# A nanobody against a DUF2384 domain, substitution by substitution

The starting design is a nanobody that sets its three binding loops, CDR1, CDR2 and CDR3, against a DUF2384 domain-containing protein from Pseudomonadota. Structures and outcomes alike come from computational prediction, and nothing here has been measured.

Target sequence: MLLMMQFDELGYLRSRVEARCASLGIGEERTDAMLDAGFGTSAKATETRLRIVDEMLMLVTDVFGVGRGADWLRHHGETFGGATPLDLATGGLSGVRRVRDHLRILHDVLAD

Starting nanobody: EVQLVESGGGLVQAGGSLRLSCVASGINFGFDYAAWYRQPPGNERDWVATIRGERLDYADSVKGRFTVSRDNAKNTLYLQMNSLEPEDTATYYCWDYLWEIWGQGTLVTVSS

Co-folded model of the target and the binder:
């Protein structure tokens, strides 16, 4: 029961992330790369990455909206050394965190 | 890719007015977090005004004389400059904090 509820929560969260990626024009392969914690990764590390990706995608839509958010994810800016936010997010946990943290700053600035 | 182009500069008598425009191309921009800067001849680039969501901030030297605004339907940021003084002579640049892009500048010359 508890394990089924825990898996159901992660399944729900993954489904939400997949739906948001689709709305941003992110293909299935890149979505899977963004969520793929790699071979041998713990359930905790997989959950951590999924939650960070979920927050990042929410912030993209909050700051930019869906249309501009899709464009921003593919934009080569100075903040990420010429890498796109999407490339960083698909490259590893540290990249996803960098993008999420930057978006938190932008969100806070605009909320003020 | 994404570009910002300033226009509206020129030669004007002290006490006069000018309206600068900054037009974005390549992407639907929004100008939700953007600024005007100016660089007087032979000097460093100085902050003039910022638009941040609904908040507007101005440098003390221009407060009450300059107004920043935007028209998202036209993908344009504006700077209305009134009661111009010779010390307002500079190249004016627009900057977008979300996309991290400078325009190329438009020269304003205020004669006594």
């Amino acid at each position: 029961m508890l394990l089924m509820m825990q898996f159901d929560e992660l399944g729900y969260l993954r489904s939400r992330v997949e739906a948001r990626c689709a709305s941003l024009g992110i293909g299935e392969e890149r979505t899977d790369a963004m969520l793929d914690a790699g071979f041998g990764t713990s359930a905790k590390a997989t959950e951590t990455r999924l939650r960070i990706v979920d927050e990042m995608l929410m912030l993209v839509t909050d700051v930019f909206g869906v249309g501009r958010g899709a464009d921003w994810l593919r934009h080569h800016g100075e903040t990420f050394g010429g890498a796109t936010p999407l490339d960083l997010a698909t490259g590893g946990l540290s990249g996803v965190r960098r993008v999420r943290d930057h978006l938190r700053i932008l969100h806070d600035v605009l909320a003020d | 890719e994404v570009q910002l182009v300033e226009s509206g500069g020129g030669l004007v008598q002290a006490g006069g007015s000018l309206r600068l425009s900054c037009v974005a191309s390549g992407i639907n921009f929004g100008f939700d977090y953007a600024a005007w800067y100016r660089q007087p001849p032979g000097n460093e680039r100085d902050w003039v005004a910022t638009i941040r969501g609904e908040r507007l901030d101005y440098a003390d030297s221009v407060k009450g004389r300059f107004t920043v605004s935007r028209d998202n339907a036209k993908n344009t940021l504006y700077l209305q400059m009134n009661s111009l003084e010779p010390e307002d002579t500079a190249t004016y640049y627009c900057w977008d904090y979300l996309w991290e892009i400078w325009g190329q500048g438009t020269l304003v010359t205020v004669s006594s």

Residues are numbered sequentially along each chain, without an antibody numbering scheme. In CDR3, Leu98 and Trp99 lie against a helical surface around the target's Phe64 and Trp72, while Glu100 hydrogen-bonds to the target's Glu78 and Thr79. CDR1 meets the target's Arg68, Asp71 and Val109, and CDR2 reaches its C-terminal Asp112. Each candidate is made from, and compared with, the best design so far, called the current lead.

## CDR3 and the helical surface

The nanobody's Leu98 packs against the target's Phe64 and Leu106 and makes a backbone hydrogen bond to Trp72. What does L98D do here? Predicted binding is sharply reduced, and the substitution is dropped. No reliable pose emerges, probably because a carboxylate pays heavily for leaving water to sit among hydrophobic side chains.

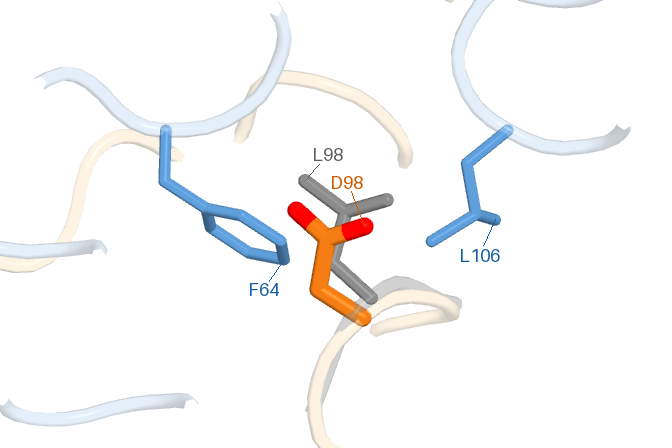
L98D laid onto the earlier pose near the target's Phe64 and Leu106, with the old side chain gray, the new one orange and target residues blue. These views use one predicted model apiece and draw its polar contacts as dashes; only those that persist from model to model count as bonds in the text.

## CDR2 and the target's C-terminus

Arg52 in CDR2 rests on the target's Val109 and forms a salt bridge with Asp112. What happens when R52G removes the side chain? Predicted binding is essentially unchanged, and the current lead stays. Glycine only grazes Val109, which suggests that the salt bridge contributes little overall.

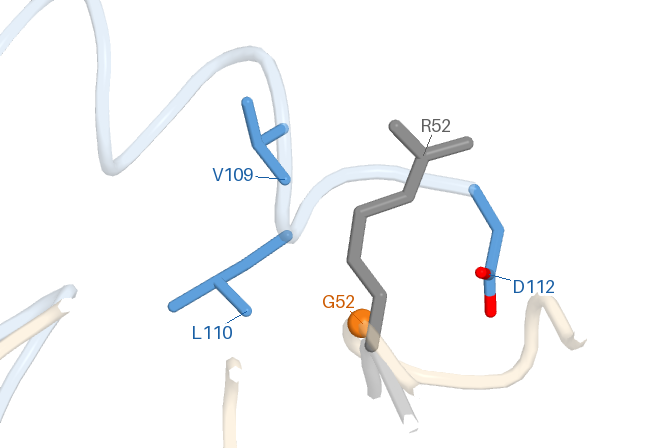
R52G beside the target's Val109, Leu110 and Asp112.

How about R52N, which replaces the same arginine, and its hold on the target's Val109 and Asp112, with a short amide? This candidate comes out far behind in the prediction, with no dependable placement on the target. Losing arginine cannot be the whole cause, since glycine is tolerated. The contacts leave the difference unexplained.

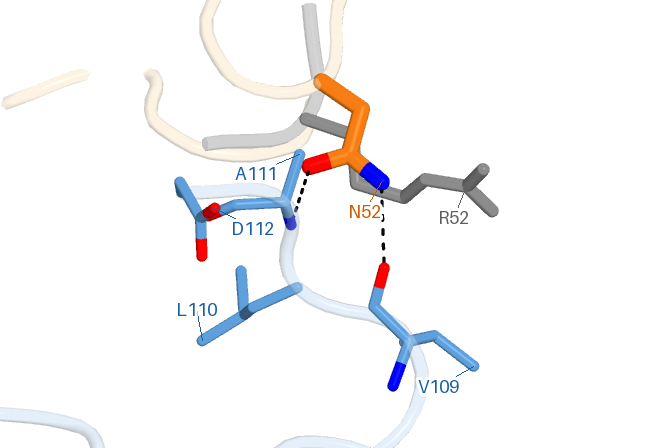
R52N with the target's Val109, Leu110, Ala111 and Asp112.

## CDR1 and the target's Arg68

The nanobody's Phe29 contacts the target through a backbone hydrogen bond to Arg68. How does F29I, which trades the ring for a branched aliphatic group, compare? Predicted affinity increases, and this candidate becomes the current lead. Ile29 hardly touches Arg68, so direct contact does not account for the gain. Isoleucine may suit the loop's shape better.

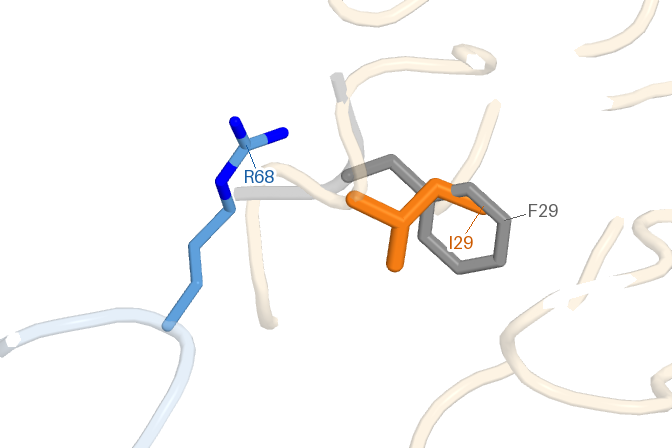
F29I next to the target's Arg68.

Asp32, further along CDR1, forms a salt bridge with the target's Arg68. What follows when D32W puts a large aromatic ring there? Predicted binding is much weaker, so aspartate stays. The tryptophan merely brushes the target's Arg68 and Leu110. Either the lost charge pairing or the added bulk could be responsible.

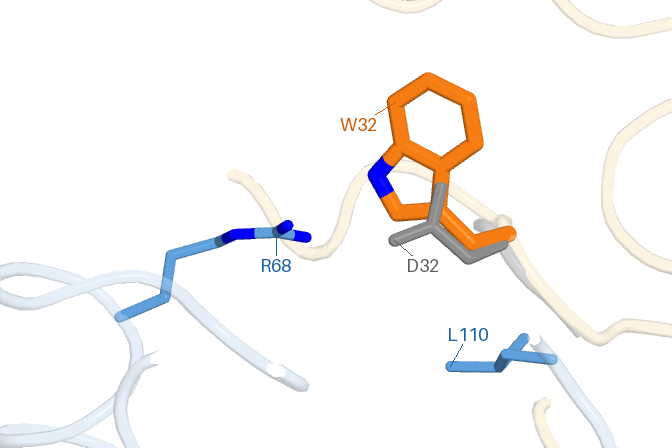
D32W with the target's Arg68 and Leu110.

## Loop positions around the central patch

Gly53 in CDR2 has no consistent contact with the target. What comes of giving it a long, positive side chain with G53R? Predicted binding is improved, and the arginine joins Ile29 in the current lead. It packs against the target's Leu110, so its hydrocarbon stem may help cover the edge of the hydrophobic surface.

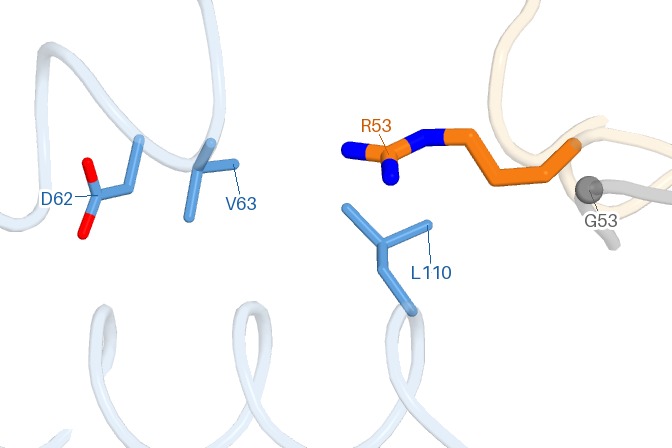
G53R with the target's Asp62, Val63 and Leu110.

Back in CDR1, Ile29 lies just within reach of the target's positively charged Arg68. How does a negative charge fare, with I29D? Predicted affinity decreases steeply, and isoleucine is kept. The nanobody no longer settles into a credible pose. Both phenylalanine and isoleucine support one, so this position may need a hydrophobic group to organize the loop.

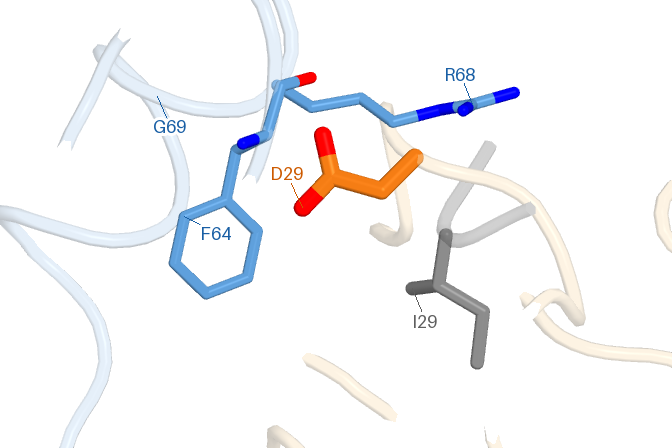
I29D laid onto the earlier pose, near the target's Phe64, Arg68 and Gly69.

## Tyrosines and the target's Val109

Tyr33 in CDR1 packs on the target's Val109. What is the effect of Y33K, which swaps the ring for a flexible, charged chain? The candidate comes out ahead in the prediction and becomes the current lead. Lys33 packs on the target's Val109 and Leu110 and hydrogen-bonds to the Val109 backbone. Lysine plausibly suits this helix end because its stem can cover nonpolar groups while its amine reaches an exposed carbonyl.

Other contacts shift too, and may share in the gain. The nanobody's Arg52 leaves Val109 and hydrogen-bonds to the Asp112 backbone, while its Tyr97 now packs on Val109. In CDR3, Leu98 gains the target's Val63 and loses Leu106, and Trp99 gives up a backbone hydrogen bond to the target's His75.

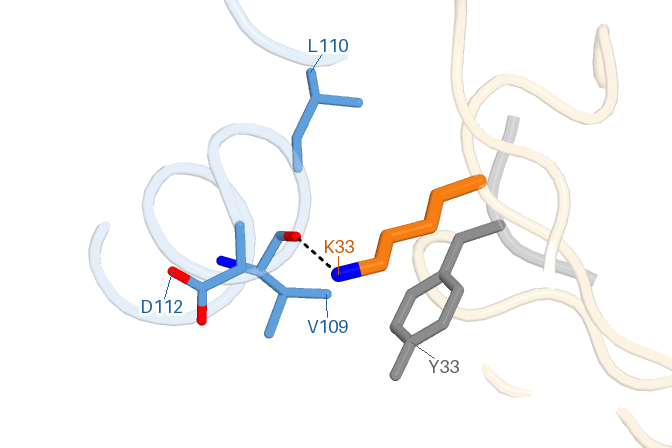
Y33K with the target's Val109, Leu110 and Asp112.

With Tyr97 of CDR3 now resting on the target's Val109, what does Y97D do? The substitution is predicted to be very harmful and is not kept. The complex has no trustworthy pose. Aspartate probably cannot replace the ring's nonpolar cover, and it brings a charge close to the hydrophobic patch.

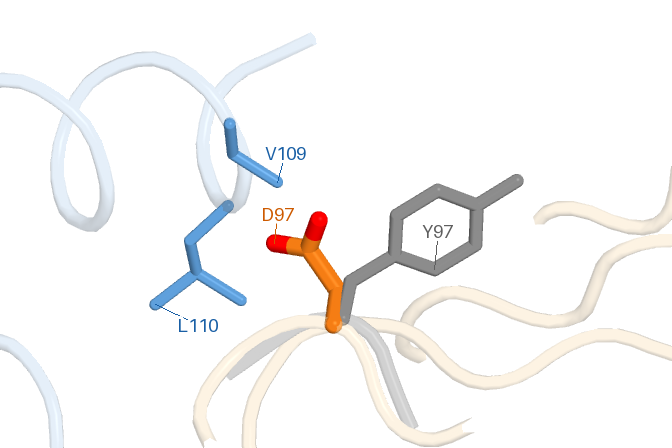
Y97D laid onto the earlier pose, beside the target's Val109 and Leu110.

## The near end of CDR1

The nanobody's Asn28 hydrogen-bonds to the target's Arg68 through both backbone and side chain. Does the charge added by N28D matter? Predicted binding is about the same, and asparagine remains. Asp28 keeps the backbone bond and forms a salt bridge with Arg68. The stronger attraction may be offset by the cost of stripping water from the charges.

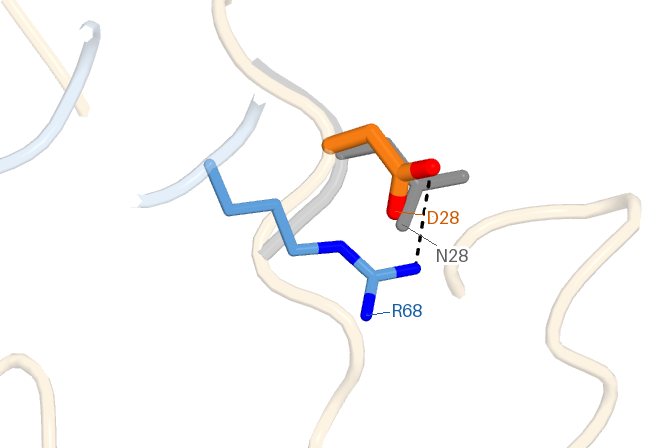
N28D facing the target's Arg68.

Next door, Ile27 packs against the target's Asp71. What changes when I27L moves the side chain's branch point? The swap is predicted to be harmless but brings no gain, so the current lead stands. Leucine also packs on Asp71, suggesting that this contact is not particular about aliphatic shape.

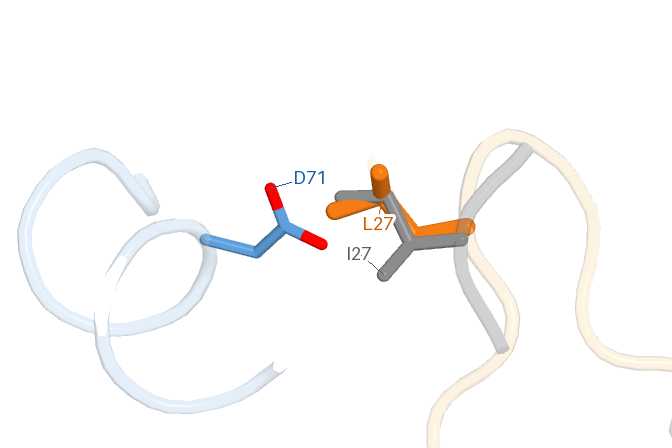
I27L beside the target's Asp71.

## The center and rim of the interface

In the current lead, Leu98 sits against the target's Val63, Phe64 and Leu110. How does the larger hydrophobic group of L98F fare? Predicted binding is greatly reduced, and leucine stays. Phe98 keeps those partners, adds Leu106 and Val109, and makes a backbone hydrogen bond to Trp72.

Elsewhere, however, the nanobody's framework residue Val2 leaves the target's His75, its Asn28 loses the side-chain bond to Arg68, and its Lys33 comes off Leu110. The ring may push the surrounding interface out of place, so richer contact at one residue need not make a better design.

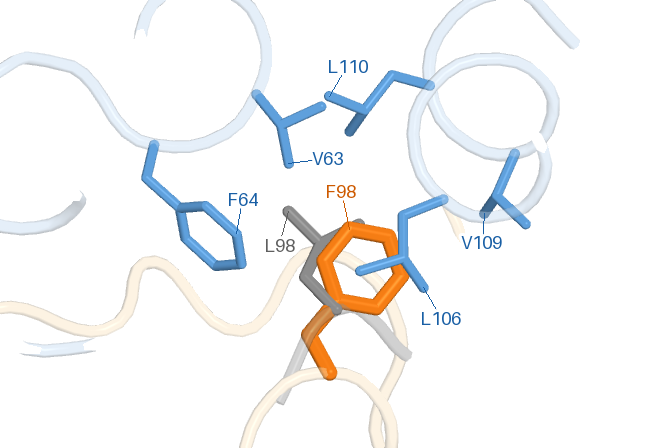
L98F among the target's Val63, Phe64, Leu106, Val109 and Leu110.

Arg53 in CDR2 by now only skims the target's Leu110. What about R53K, which keeps the positive charge? Predicted affinity holds roughly level, and arginine is retained. Lys53 has no lasting target contact, while the nanobody's Glu1 gains a hydrogen bond to the backbone of the target's His76. Arginine's particular head group therefore seems dispensable at this stage.

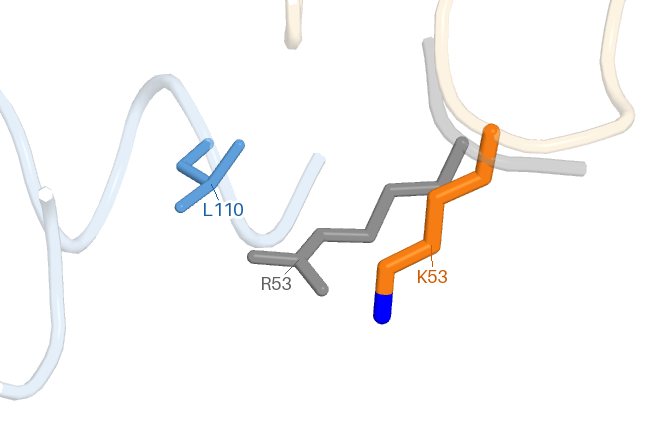
R53K near the target's Leu110.

Gly30 in CDR1 makes slight contact with the target's Arg68. What happens when G30P stiffens the backbone there? The candidate falls far behind in the prediction and is set aside. Proline packs on Arg68, but the nanobody's Asn28 loses its side-chain bond to that arginine and its Lys33 loses the target's Leu110. The loop probably needs a conformation that glycine allows and proline does not.

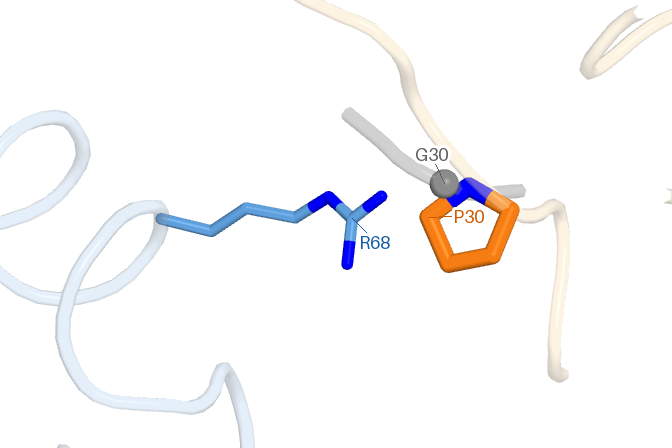
G30P next to the target's Arg68.

## CDR3 against the target's Phe64

The nanobody's Trp99 spans the target's Phe64, Asp71, Trp72 and His75. How does a smaller aromatic compare, in W99Y? Predicted binding is weaker, so tryptophan stays. Tyrosine keeps the other partners but misses Asp71. The nanobody's Leu98 regains the target's Leu106, yet its Asn28 no longer hydrogen-bonds to Arg68 at all. The broader indole seems to fill this site better and may help keep CDR1 seated.

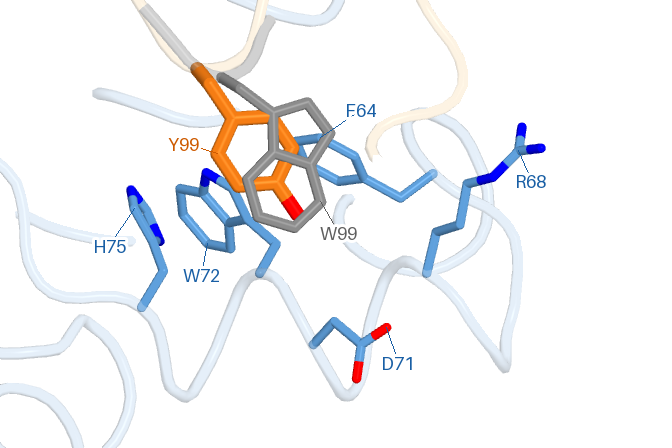
W99Y with the target's Phe64, Arg68, Asp71, Trp72 and His75.

What if L98K places a lysine where the nanobody's Leu98 meets the target's Val63, Phe64 and Leu110? Predicted affinity decreases drastically, and the current lead is unchanged. No convincing pose is found. As with aspartate, the likely cost is burying a charge in a hydrophobic site, here with the target's positive Arg68 nearby.

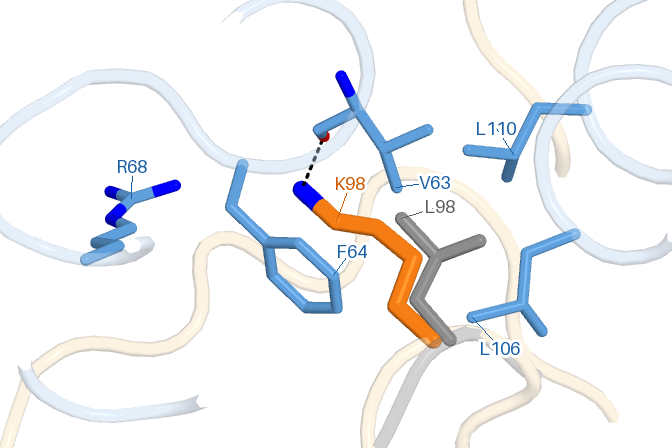
L98K amid the target's Val63, Phe64, Arg68, Leu106 and Leu110.

## What this target wants from a binder

The best design overall carries F29I + Y33K + G53R. It comes out far ahead of the starting nanobody in the prediction, with a confidently modelled interface.

Final nanobody: EVQLVESGGGLVQAGGSLRLSCVASGINIGFDKAAWYRQPPGNERDWVATIRRERLDYADSVKGRFTVSRDNAKNTLYLQMNSLEPEDTATYYCWDYLWEIWGQGTLVTVSS

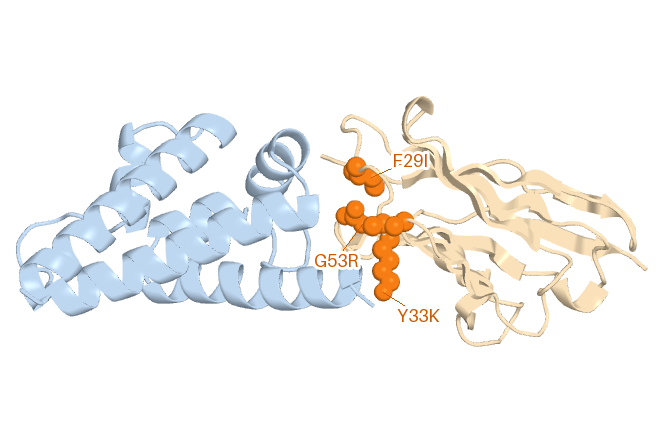
The final complex, with the target pale blue, the nanobody pale orange and the side chains that differ from the start as orange spheres.

The predictions favor a closely fitted hydrophobic center in CDR3: Leu98 against the target's Val63, Phe64 and Leu110, Trp99 across Phe64, Asp71, Trp72 and His75, and Tyr97 on Val109. The neighboring Glu100 hydrogen-bonds to the target's Thr79 and His102 in the final model, though its importance is untested.

Around that center, they favor lysine at nanobody position 33 to reach the backbone of the target's Val109, and a long, positive side chain at 53. CDR1 does best with isoleucine at 29, glycine at 30 and aspartate at 32. There is latitude for isoleucine or leucine at 27, asparagine or aspartate at 28 facing the target's Arg68, and, at least in the starting design, arginine or glycine at 52.

The predictions argue against either charge or a bulky ring at nanobody position 98, a smaller ring at 99, aspartate at 29 or 97, proline at 30, tryptophan at 32 and asparagine at 52. Throughout, they favor side chains that fit their own site while leaving the neighboring loops seated on the target.